# Designing a minibinder against DprA-like DNA processing chain A

The target is DprA-like DNA processing chain A from Dolichocephalovirinae.

Target sequence: MLMVITGPRVKIARASVRNVLDILFPDPSQITMISGRAKGTDQFGEDWARDRGAGLIRVPIDDAYDGHNPYTAPKNRNQRMVDLKPQLCVGFPGHGGTNDMLDRCHKAGMTVWEVEFKGGDFEVWQWPNAREPKARLIAAGAH

Starting binder sequence: MSEELKKKVEELQKQIEALVKKLQANPSLTSEEKVEAVEDEMDKHDPTAVKAYDEKLKENGYSVF

Computed backbone of the complex, before any changes:
Amino acid sequence: MLMVITGPRVKIARASVRNVLDILFPDPSQITMISGRAKGTDQFGEDWARDRGAGLIRVPIDDAYDGHNPYTAPKNRNQRMVDLKPQLCVGFPGHGGTNDMLDRCHKAGMTVWEVEFKGGDFEVWQWPNAREPKARLIAAGAH
Amino acid sequence: MSEELKKKVEELQKQIEALVKKLQANPSLTSEEKVEAVEDEMDKHDPTAVKAYDEKLKENGYSVF
Repeated sequence: MLMVITGPRVKIARASVRNVLDILFPDPSQITMISGRAKGTDQFGEDWARDRGAGLIRVPIDDAYDGHNPYTAPKNRNQRMVDLKPQLCVGFPGHGGTNDMLDRCHKAGMTVWEVEFKGGDFEVWQWPNAREPKARLIAAGAH
Repeated sequence: MSEELKKKVEELQKQIEALVKKLQANPSLTSEEKVEAVEDEMDKHDPTAVKAYDEKLKENGYSVF
């Protein structure tokens, strides 16, 4: 399964990302993760993929493809990640850049799973889509 | 789009365009540092306004400033 990780650069714990991914993907050998190479969530997801033996595709910003404008370049890179045709996007709670990635994946017809932290616990919810028009709880646990 | 949201989008546009011009003129910053500065500014704004601004850029055919 080819999947995208996305989430904040700050105010996110390595252990929280690892614990959520362990619960979501109990057989990491079946997963290839696409990472945008950002600090925080992306880096912690790459660490999980390395430590658990998942595949990893790195998609850093590339000026030749994405341009030099620091507002639009990350968005163009996000579209290049979608163009790899992943099946799933897993988003950790964040702002701006994370919302862009989740929206692009959703518009492309991908399954979107959003992580929500509630104290020391988490829930993962599938977004409504054309095939499954109601939000669905995917997982819950401690993080 | 509400009149309040339109005002928020106009303010966001002014702040982002000014910040981008400033960052592009600064040879001391890496591309990653410039992206981080823009994302930090975006986080100061209403997420609904950010989404509306992105849709405004898309409608006007802007892919780069």

All structures and binding outcomes here are computed predictions, not laboratory measurements.

## Trial 1: I16N/V64M

Problem: Binder I16 in helix 1 rests against target Y71, while binder loop residue V64 grazes target N69 and T72. What does I16N/V64M do?

Solution: The pair is predicted to boost binding and is carried forward. In a shifted pose, N16 hydrogen-bonds to target Y71 and M64 packs against it. Binder Q24 and S31 gain hydrogen bonds to target H68 and D63, respectively. A closer fit to this region may explain the gain, though neither replacement is isolated.

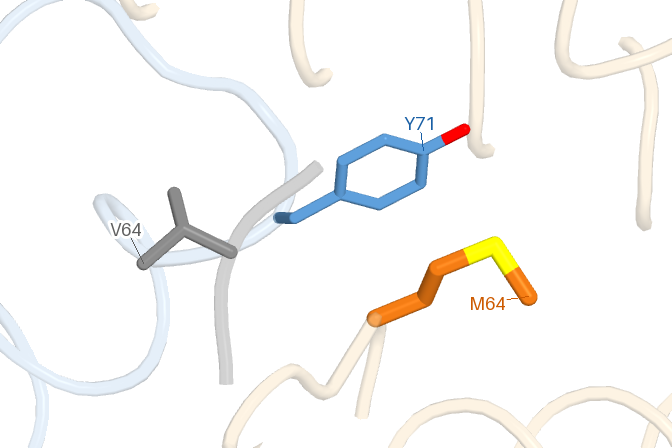
V64M near target Y71, with the old binder overlaid on the new pose (old side chain gray, new orange, target blue). Each close-up shows one of several predicted models, with close polar atoms joined by dashes; the text follows the consensus of the predictions, so the two can differ.

## Trial 2: S31D/K34R

Problem: In binder helix 2, S31 hydrogen-bonds to target D63 and G67 and touches H68; binder K34 hydrogen-bonds to that histidine. How does S31D/K34R fare?

Solution: Predicted binding is much weaker. The binder shifts, with R34 against target P70 and D31 near target D63. Repulsion between the aspartates and lost hydrogen bonds are plausible causes.

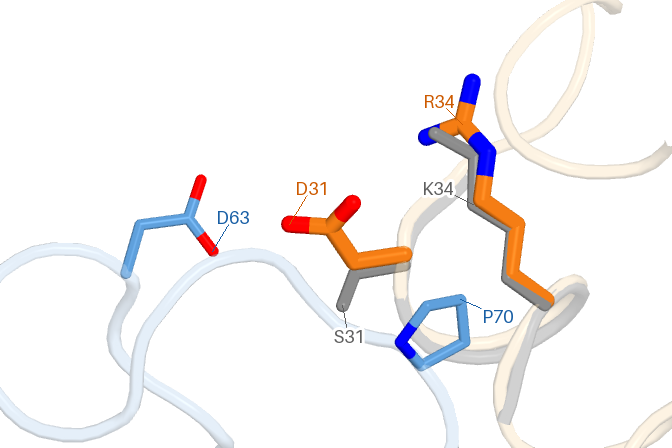
S31D/K34R with target D63 and P70.

## Trial 3: S31T/D40Q

Problem: Binder S31 contacts target D63, G67 and H68, and binder D40, also in helix 2, forms salt bridges with target R9 and K39. What follows from S31T/D40Q?

Solution: Predicted binding is essentially unchanged, and the pair is not kept. T31 retains a hydroxyl, hydrogen-bonds to target D63 and touches I61 and H68. Q40 loses the salt bridges, but a new one between binder E32 and target R9 may compensate.

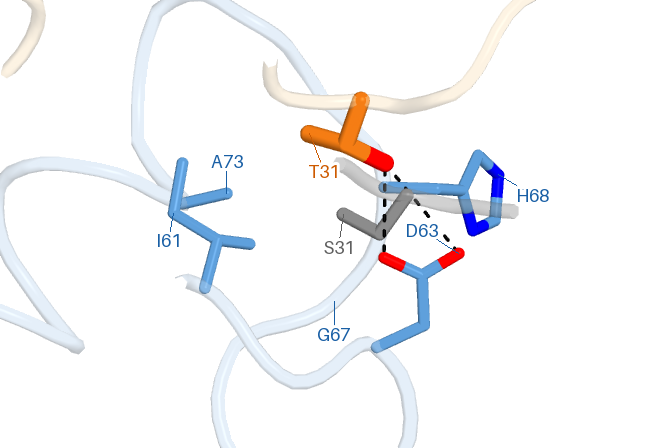
S31T with target I61, D63, G67, H68 and A73.

## Trial 4: E39G

Problem: E39 in binder helix 2 lies against target R9 and pairs with its charge. What is the effect of E39G?

Solution: The calculation disfavors it. G39 hardly reaches target R9, and the pose moves. The missing salt bridge probably matters, and flexible glycine may also destabilize the helix.

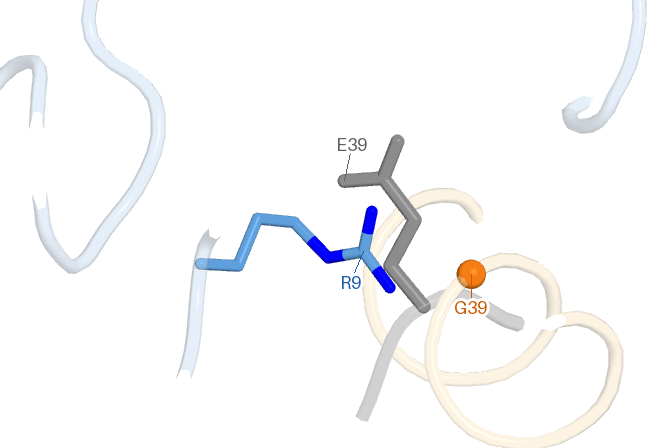
E39G with target R9.

## Trial 5: E32R/D43W

Problem: On binder helix 2, E32 forms a salt bridge with target R37; binder D43 forms one with target R9 and touches V10. Does E32R/D43W help or hurt?

Solution: It is predicted to diminish binding sharply. R32 touches target P60 and I61 and hydrogen-bonds to the R37 backbone, but brings positive charges together. W43 contacts target R9, V10 and H95. Binder E36 also loses its salt bridges, suggesting that added packing cannot repay lost charge pairing.

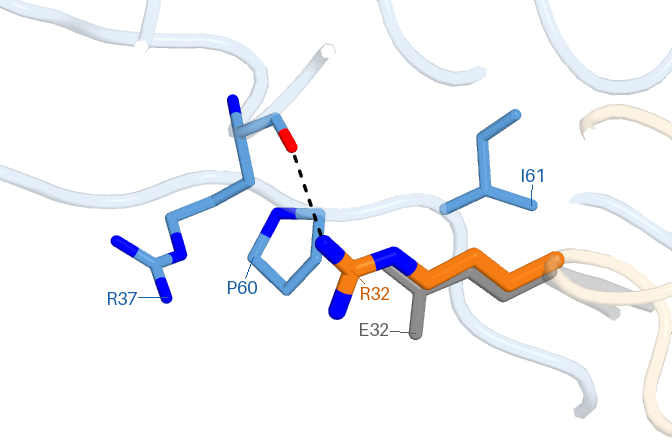
E32R with target R37, P60 and I61.

## Trial 6: E32W/D43W

Problem: The same binder acids, E32 and D43, pair with target R37 and R9. What happens with E32W/D43W?

Solution: This pair is strongly disfavored by the calculation. The binder cannot be placed reliably, so new contacts offer no explanation. Bulky, neutral rings may be poor substitutes for acids facing arginines.

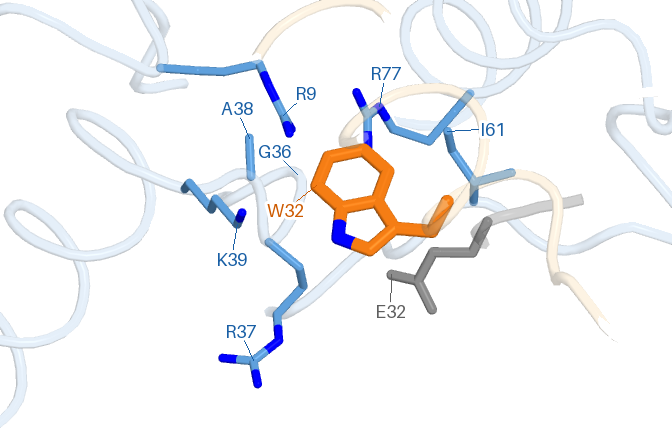
E32W with target R9, G36, R37, A38, K39, I61 and R77.

## Trial 7: S63P

Problem: Binder loop residue S63 shares a backbone hydrogen bond with target Y71 and touches target K75. How does S63P compare?

Solution: Predicted binding is stronger, and P63 joins the best design so far. It packs against target Y71, and its backbone hydrogen-bonds to target N69. Binder F65 also reaches Y71, and binder D54 pairs with target K75, although binder N16 loses its hydrogen bond. Proline may hold the loop in a shape that suits the tyrosine.

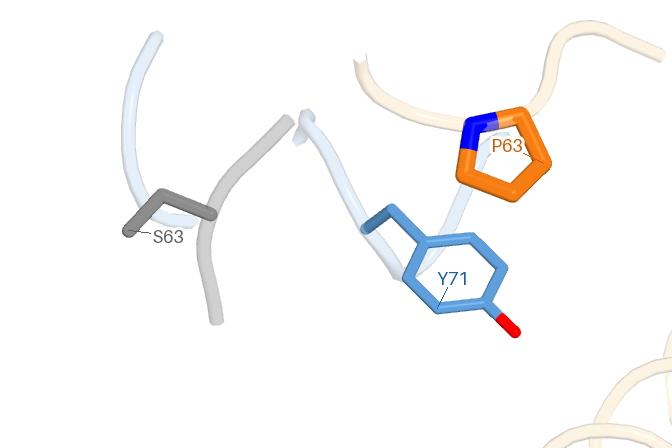
S63P with target Y71.

## Trial 8: S31H/V38I

Problem: In binder helix 2, S31 hydrogen-bonds to target D63 and G67, while binder V38 touches target P70. What do the larger side chains of S31H/V38I do?

Solution: They are predicted to diminish binding greatly. H31 contacts target H68 and P70, and I38 contacts target P70 and Y71, but the pose shifts and serine's hydrogen bonds vanish. Histidine may be too large here, though I38 could contribute.

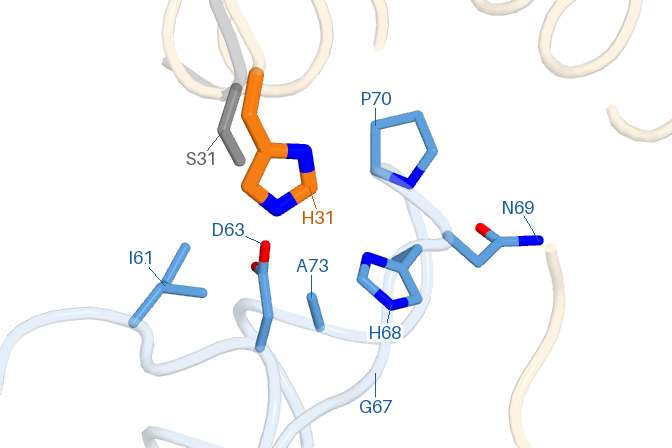
S31H with target I61, D63, G67, H68, N69, P70 and A73.

## Trial 9: N16I

Problem: N16 in binder helix 1 now only brushes target Y71. What happens when N16I restores the starting residue?

Solution: The calculation strongly disfavors it. I16 packs against target Y71, but the binder moves: its V20 leaves that tyrosine and its Q24 loses the hydrogen bond to target H68. The cost seems to lie in how this design rearranges around isoleucine.

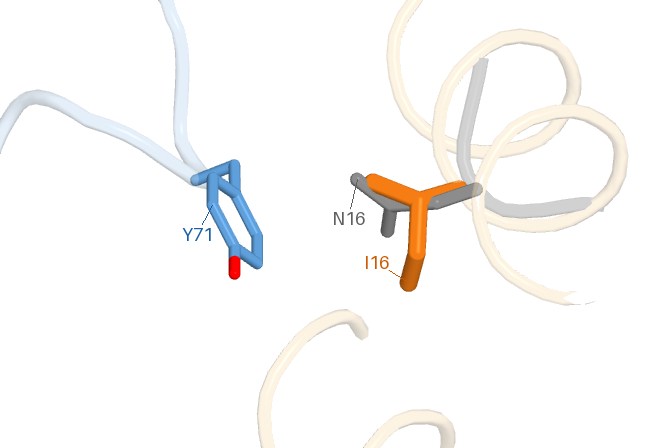
N16I with target Y71.

## Trial 10: E55R/L57A

Problem: In binder helix 3, E55 hydrogen-bonds to target T98, and binder L57 leans on target Y71. How does E55R/L57A fare?

Solution: Predicted binding is far weaker. In the altered pose, R55 has no lasting target contact, while A57 still touches Y71. Both the lost hydrogen bond and alanine's smaller nonpolar surface could be responsible.

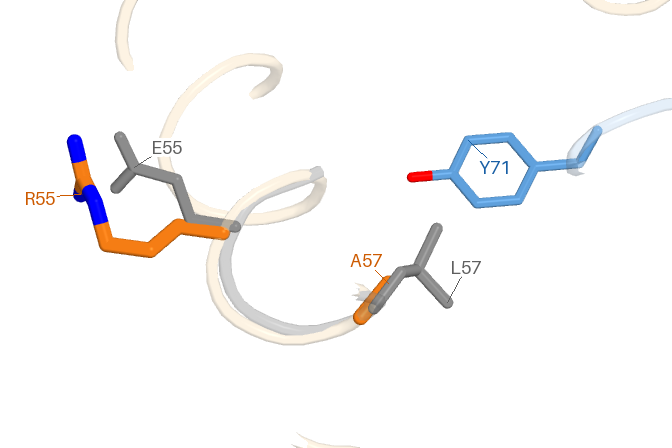
E55R/L57A with target Y71.

## Trial 11: E32D/P47A

Problem: Binder E32 in helix 2 now only skims target P60, I61 and D63; binder P47 in helix 3 meets target H95. What does E32D/P47A change?

Solution: The pair is heavily disfavored by the calculation. Neither new residue holds a steady target contact, and the pose shifts. Losing proline's packing or rigidity may matter, but the shortened acid cannot be excluded.

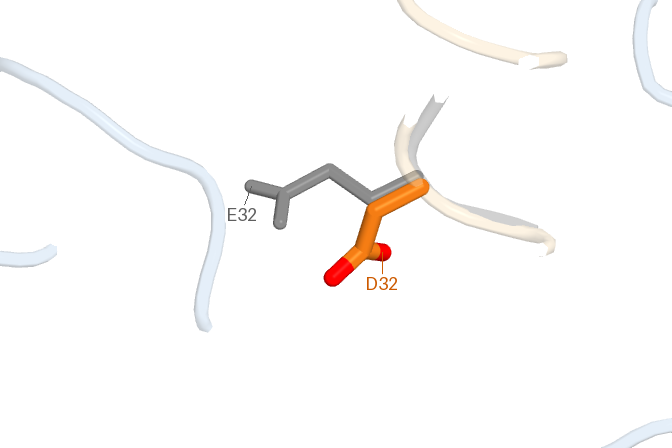
E32D, with no target residue near enough to draw.

## Trial 12: V35E/K51S

Problem: Binder V35 in helix 2 sits among target I61, P70 and P74. Binder K51 in helix 3 lies along target G96, G97 and T98. What is expected of V35E/K51S?

Solution: Predicted binding is much weaker, and no dependable pose emerges. Placing a charged glutamate on a nonpolar patch is a likely problem, although K51S is not tested separately.

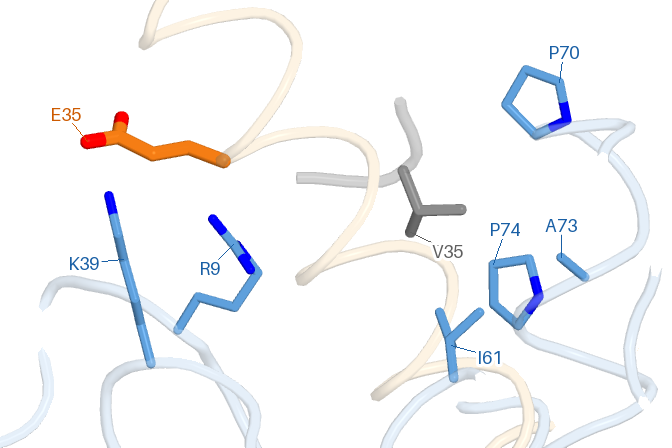
V35E overlaid on the earlier pose, with target R9, K39, I61, P70, A73 and P74.

## Trial 13: S31D/M64F

Problem: Binder S31 hydrogen-bonds to target D63 and G67, while binder loop residue M64 now just grazes target N69. How does S31D/M64F compare?

Solution: It is predicted to diminish binding. In a shifted pose, F64 contacts target Y65, D66, G67 and N76 and shares a backbone hydrogen bond with target H68. Yet D31 again approaches target D63, and repulsion may outweigh these gains.

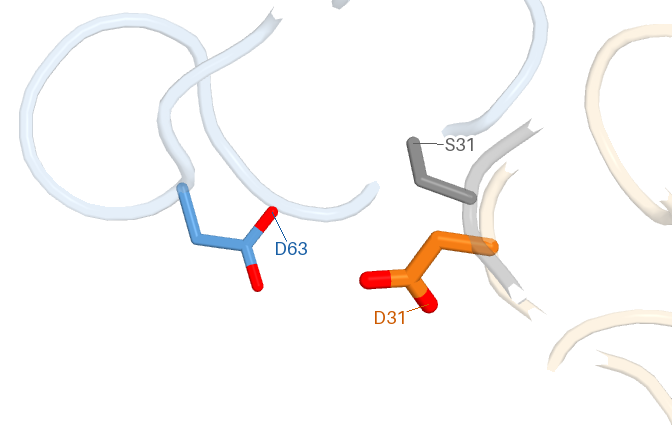
S31D with target D63.

## Trial 14: E32L/D40Y

Problem: In helix 2, binder E32 lightly touches target P60, I61 and D63, and binder D40 pairs with target R9 and K39. What does E32L/D40Y do?

Solution: The calculation disfavors the pair. The pose changes, L32 scarcely reaches target R9, and Y40 finds no stable partner. Q40 was tolerated when binder E32 could pair with R9, so removing both acids may be the difficulty.

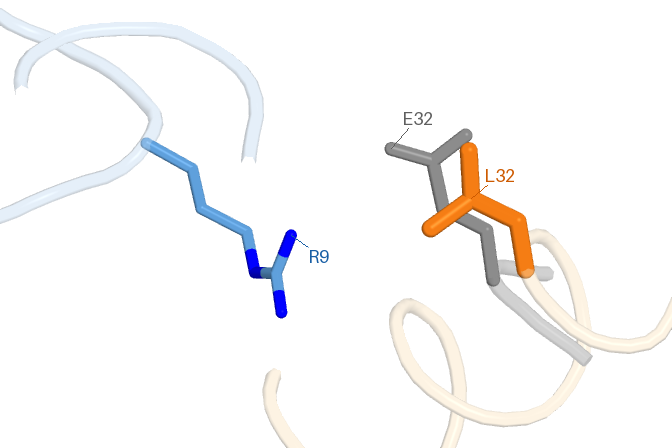
E32L with target R9.

## Trial 15: D43E

Problem: D43 in binder helix 2 touches target R9 and V10, forming a salt bridge with the arginine. Does the extra methylene of D43E matter?

Solution: Predicted binding is weaker. E43 gives up the salt bridge and lies against target H95 as the binder shifts. With charge unchanged, side-chain length appears to matter here.

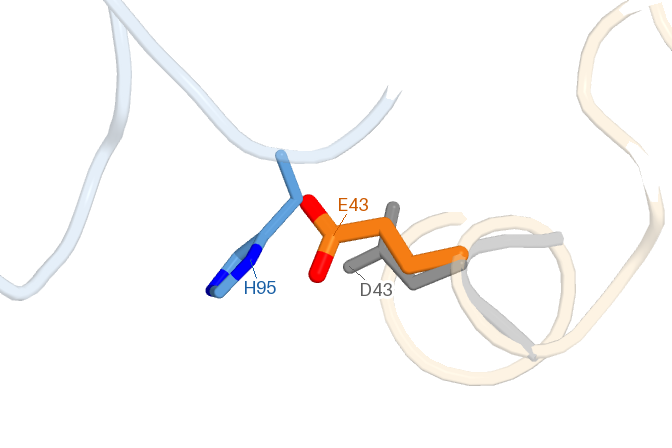
D43E with target H95.

## Trial 16: S31D/E39Y

Problem: Along helix 2, binder S31 hydrogen-bonds to target D63 and G67, and binder E39 pairs with target R9. What follows from S31D/E39Y?

Solution: The replacements are predicted to diminish binding severely. The pose is too uncertain to interpret, but earlier trials suggest repulsion from target D63 combined with a lost salt bridge to R9.

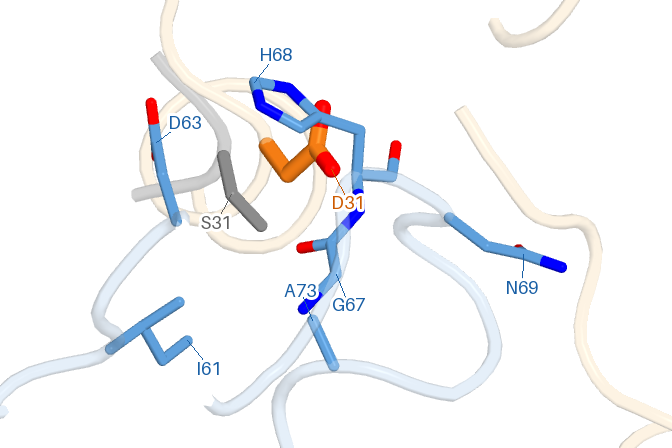
S31D overlaid on the earlier pose, with target I61, D63, G67, H68, N69 and A73.

## Trial 17: E36N/L57V

Problem: Binder E36 in helix 2 forms a salt bridge with target R9; binder L57 in helix 3 contacts target Y71. How does E36N/L57V fare?

Solution: It is strongly disfavored by the calculation. The binder moves, with N36 only brushing target R9 and K39 and V57 still against target Y71. Lost charge is a plausible cause, perhaps compounded by valine's shorter reach and lower helix preference.

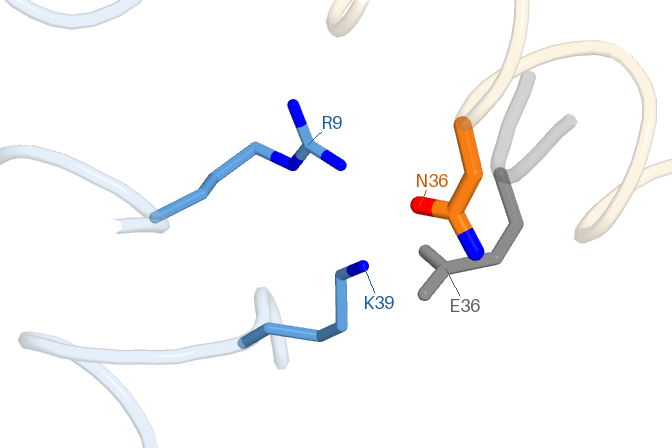
E36N with target R9 and K39.

## Trial 18: N16I/Q24M

Problem: In helix 1, binder N16 grazes target Y71, and binder Q24 hydrogen-bonds to the backbone of target H68. What is the effect of N16I/Q24M?

Solution: The pair is predicted to boost binding and is kept. I16 packs against target Y71 and M24 against target H68. The pose holds, although binder K51 leaves target T98. Since N16I alone was strongly disfavored in this same design, Q24M makes the difference, perhaps because flexible nonpolar packing accommodates I16 better than a directional hydrogen bond does.

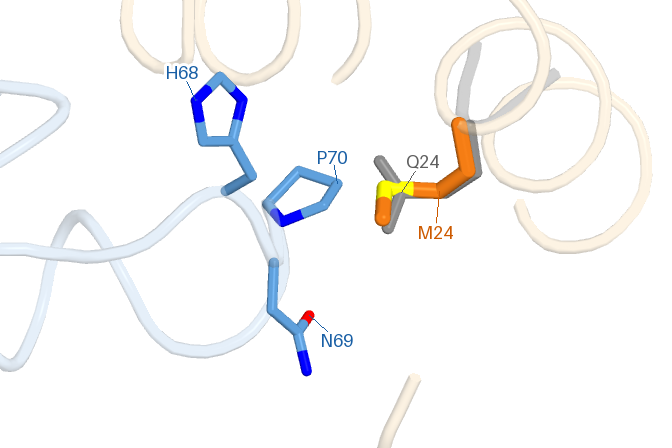
Q24M with target H68, N69 and P70.

## Trial 19: P47V/L57Y

Problem: In helix 3, binder P47 touches target H95, and binder L57 touches target Y71. What does P47V/L57Y do?

Solution: Predicted binding is weaker. V47 still meets target H95 and Y57 still meets target Y71, so the contacts do not explain the result.

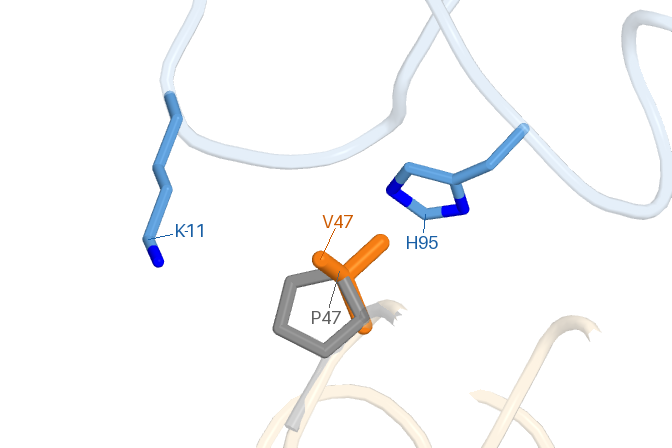
P47V with target K11 and H95.

## The overall best design

The best design comes from trial 18 and differs from the start by Q24M/S63P/V64M, with position 16 back to isoleucine. Its predicted binding is far stronger than the starting design's, and its interface is modelled with confidence.

Final binder sequence: MSEELKKKVEELQKQIEALVKKLMANPSLTSEEKVEAVEDEMDKHDPTAVKAYDEKLKENGYPMF

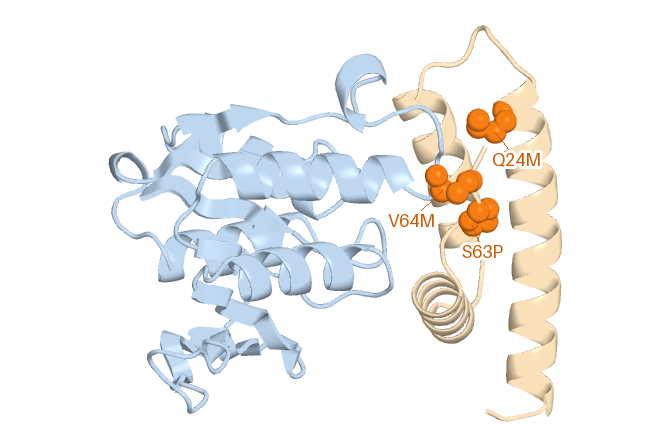
The final complex, with the target pale blue, the binder pale orange and side chains that differ from the start as orange spheres.

## What this target wants from a binder

The predictions favor an acidic face on binder helix 2, where E36, E39, D40 and D43 pair with target R9, and E36 and D40 also reach target K39. Aspartate is preferred to glutamate at 43. Removing these acids is generally disfavored, with D40Q alongside S31T the exception.

They also favor nonpolar packing around target P70 and Y71, supplied by binder I16, V20, V35, V38 and L57 and by loop residues Y62, P63 and F65. Proline at 63 helps on its own, whereas restoring I16 is favored only together with M24, which rests on target H68. Binder M64 arrived in a favored pair but ends without a clear contact. On helix 3, binder P47 meets target H95 and binder D54 pairs with target K75.

At binder position 31, the predictions favor a small hydroxyl side chain beside target D63. Variants with aspartate or histidine there, a charge at 35, or a substitute for leucine at 57 are all disfavored. These are choices to avoid, with the caution that each was tried only alongside another replacement.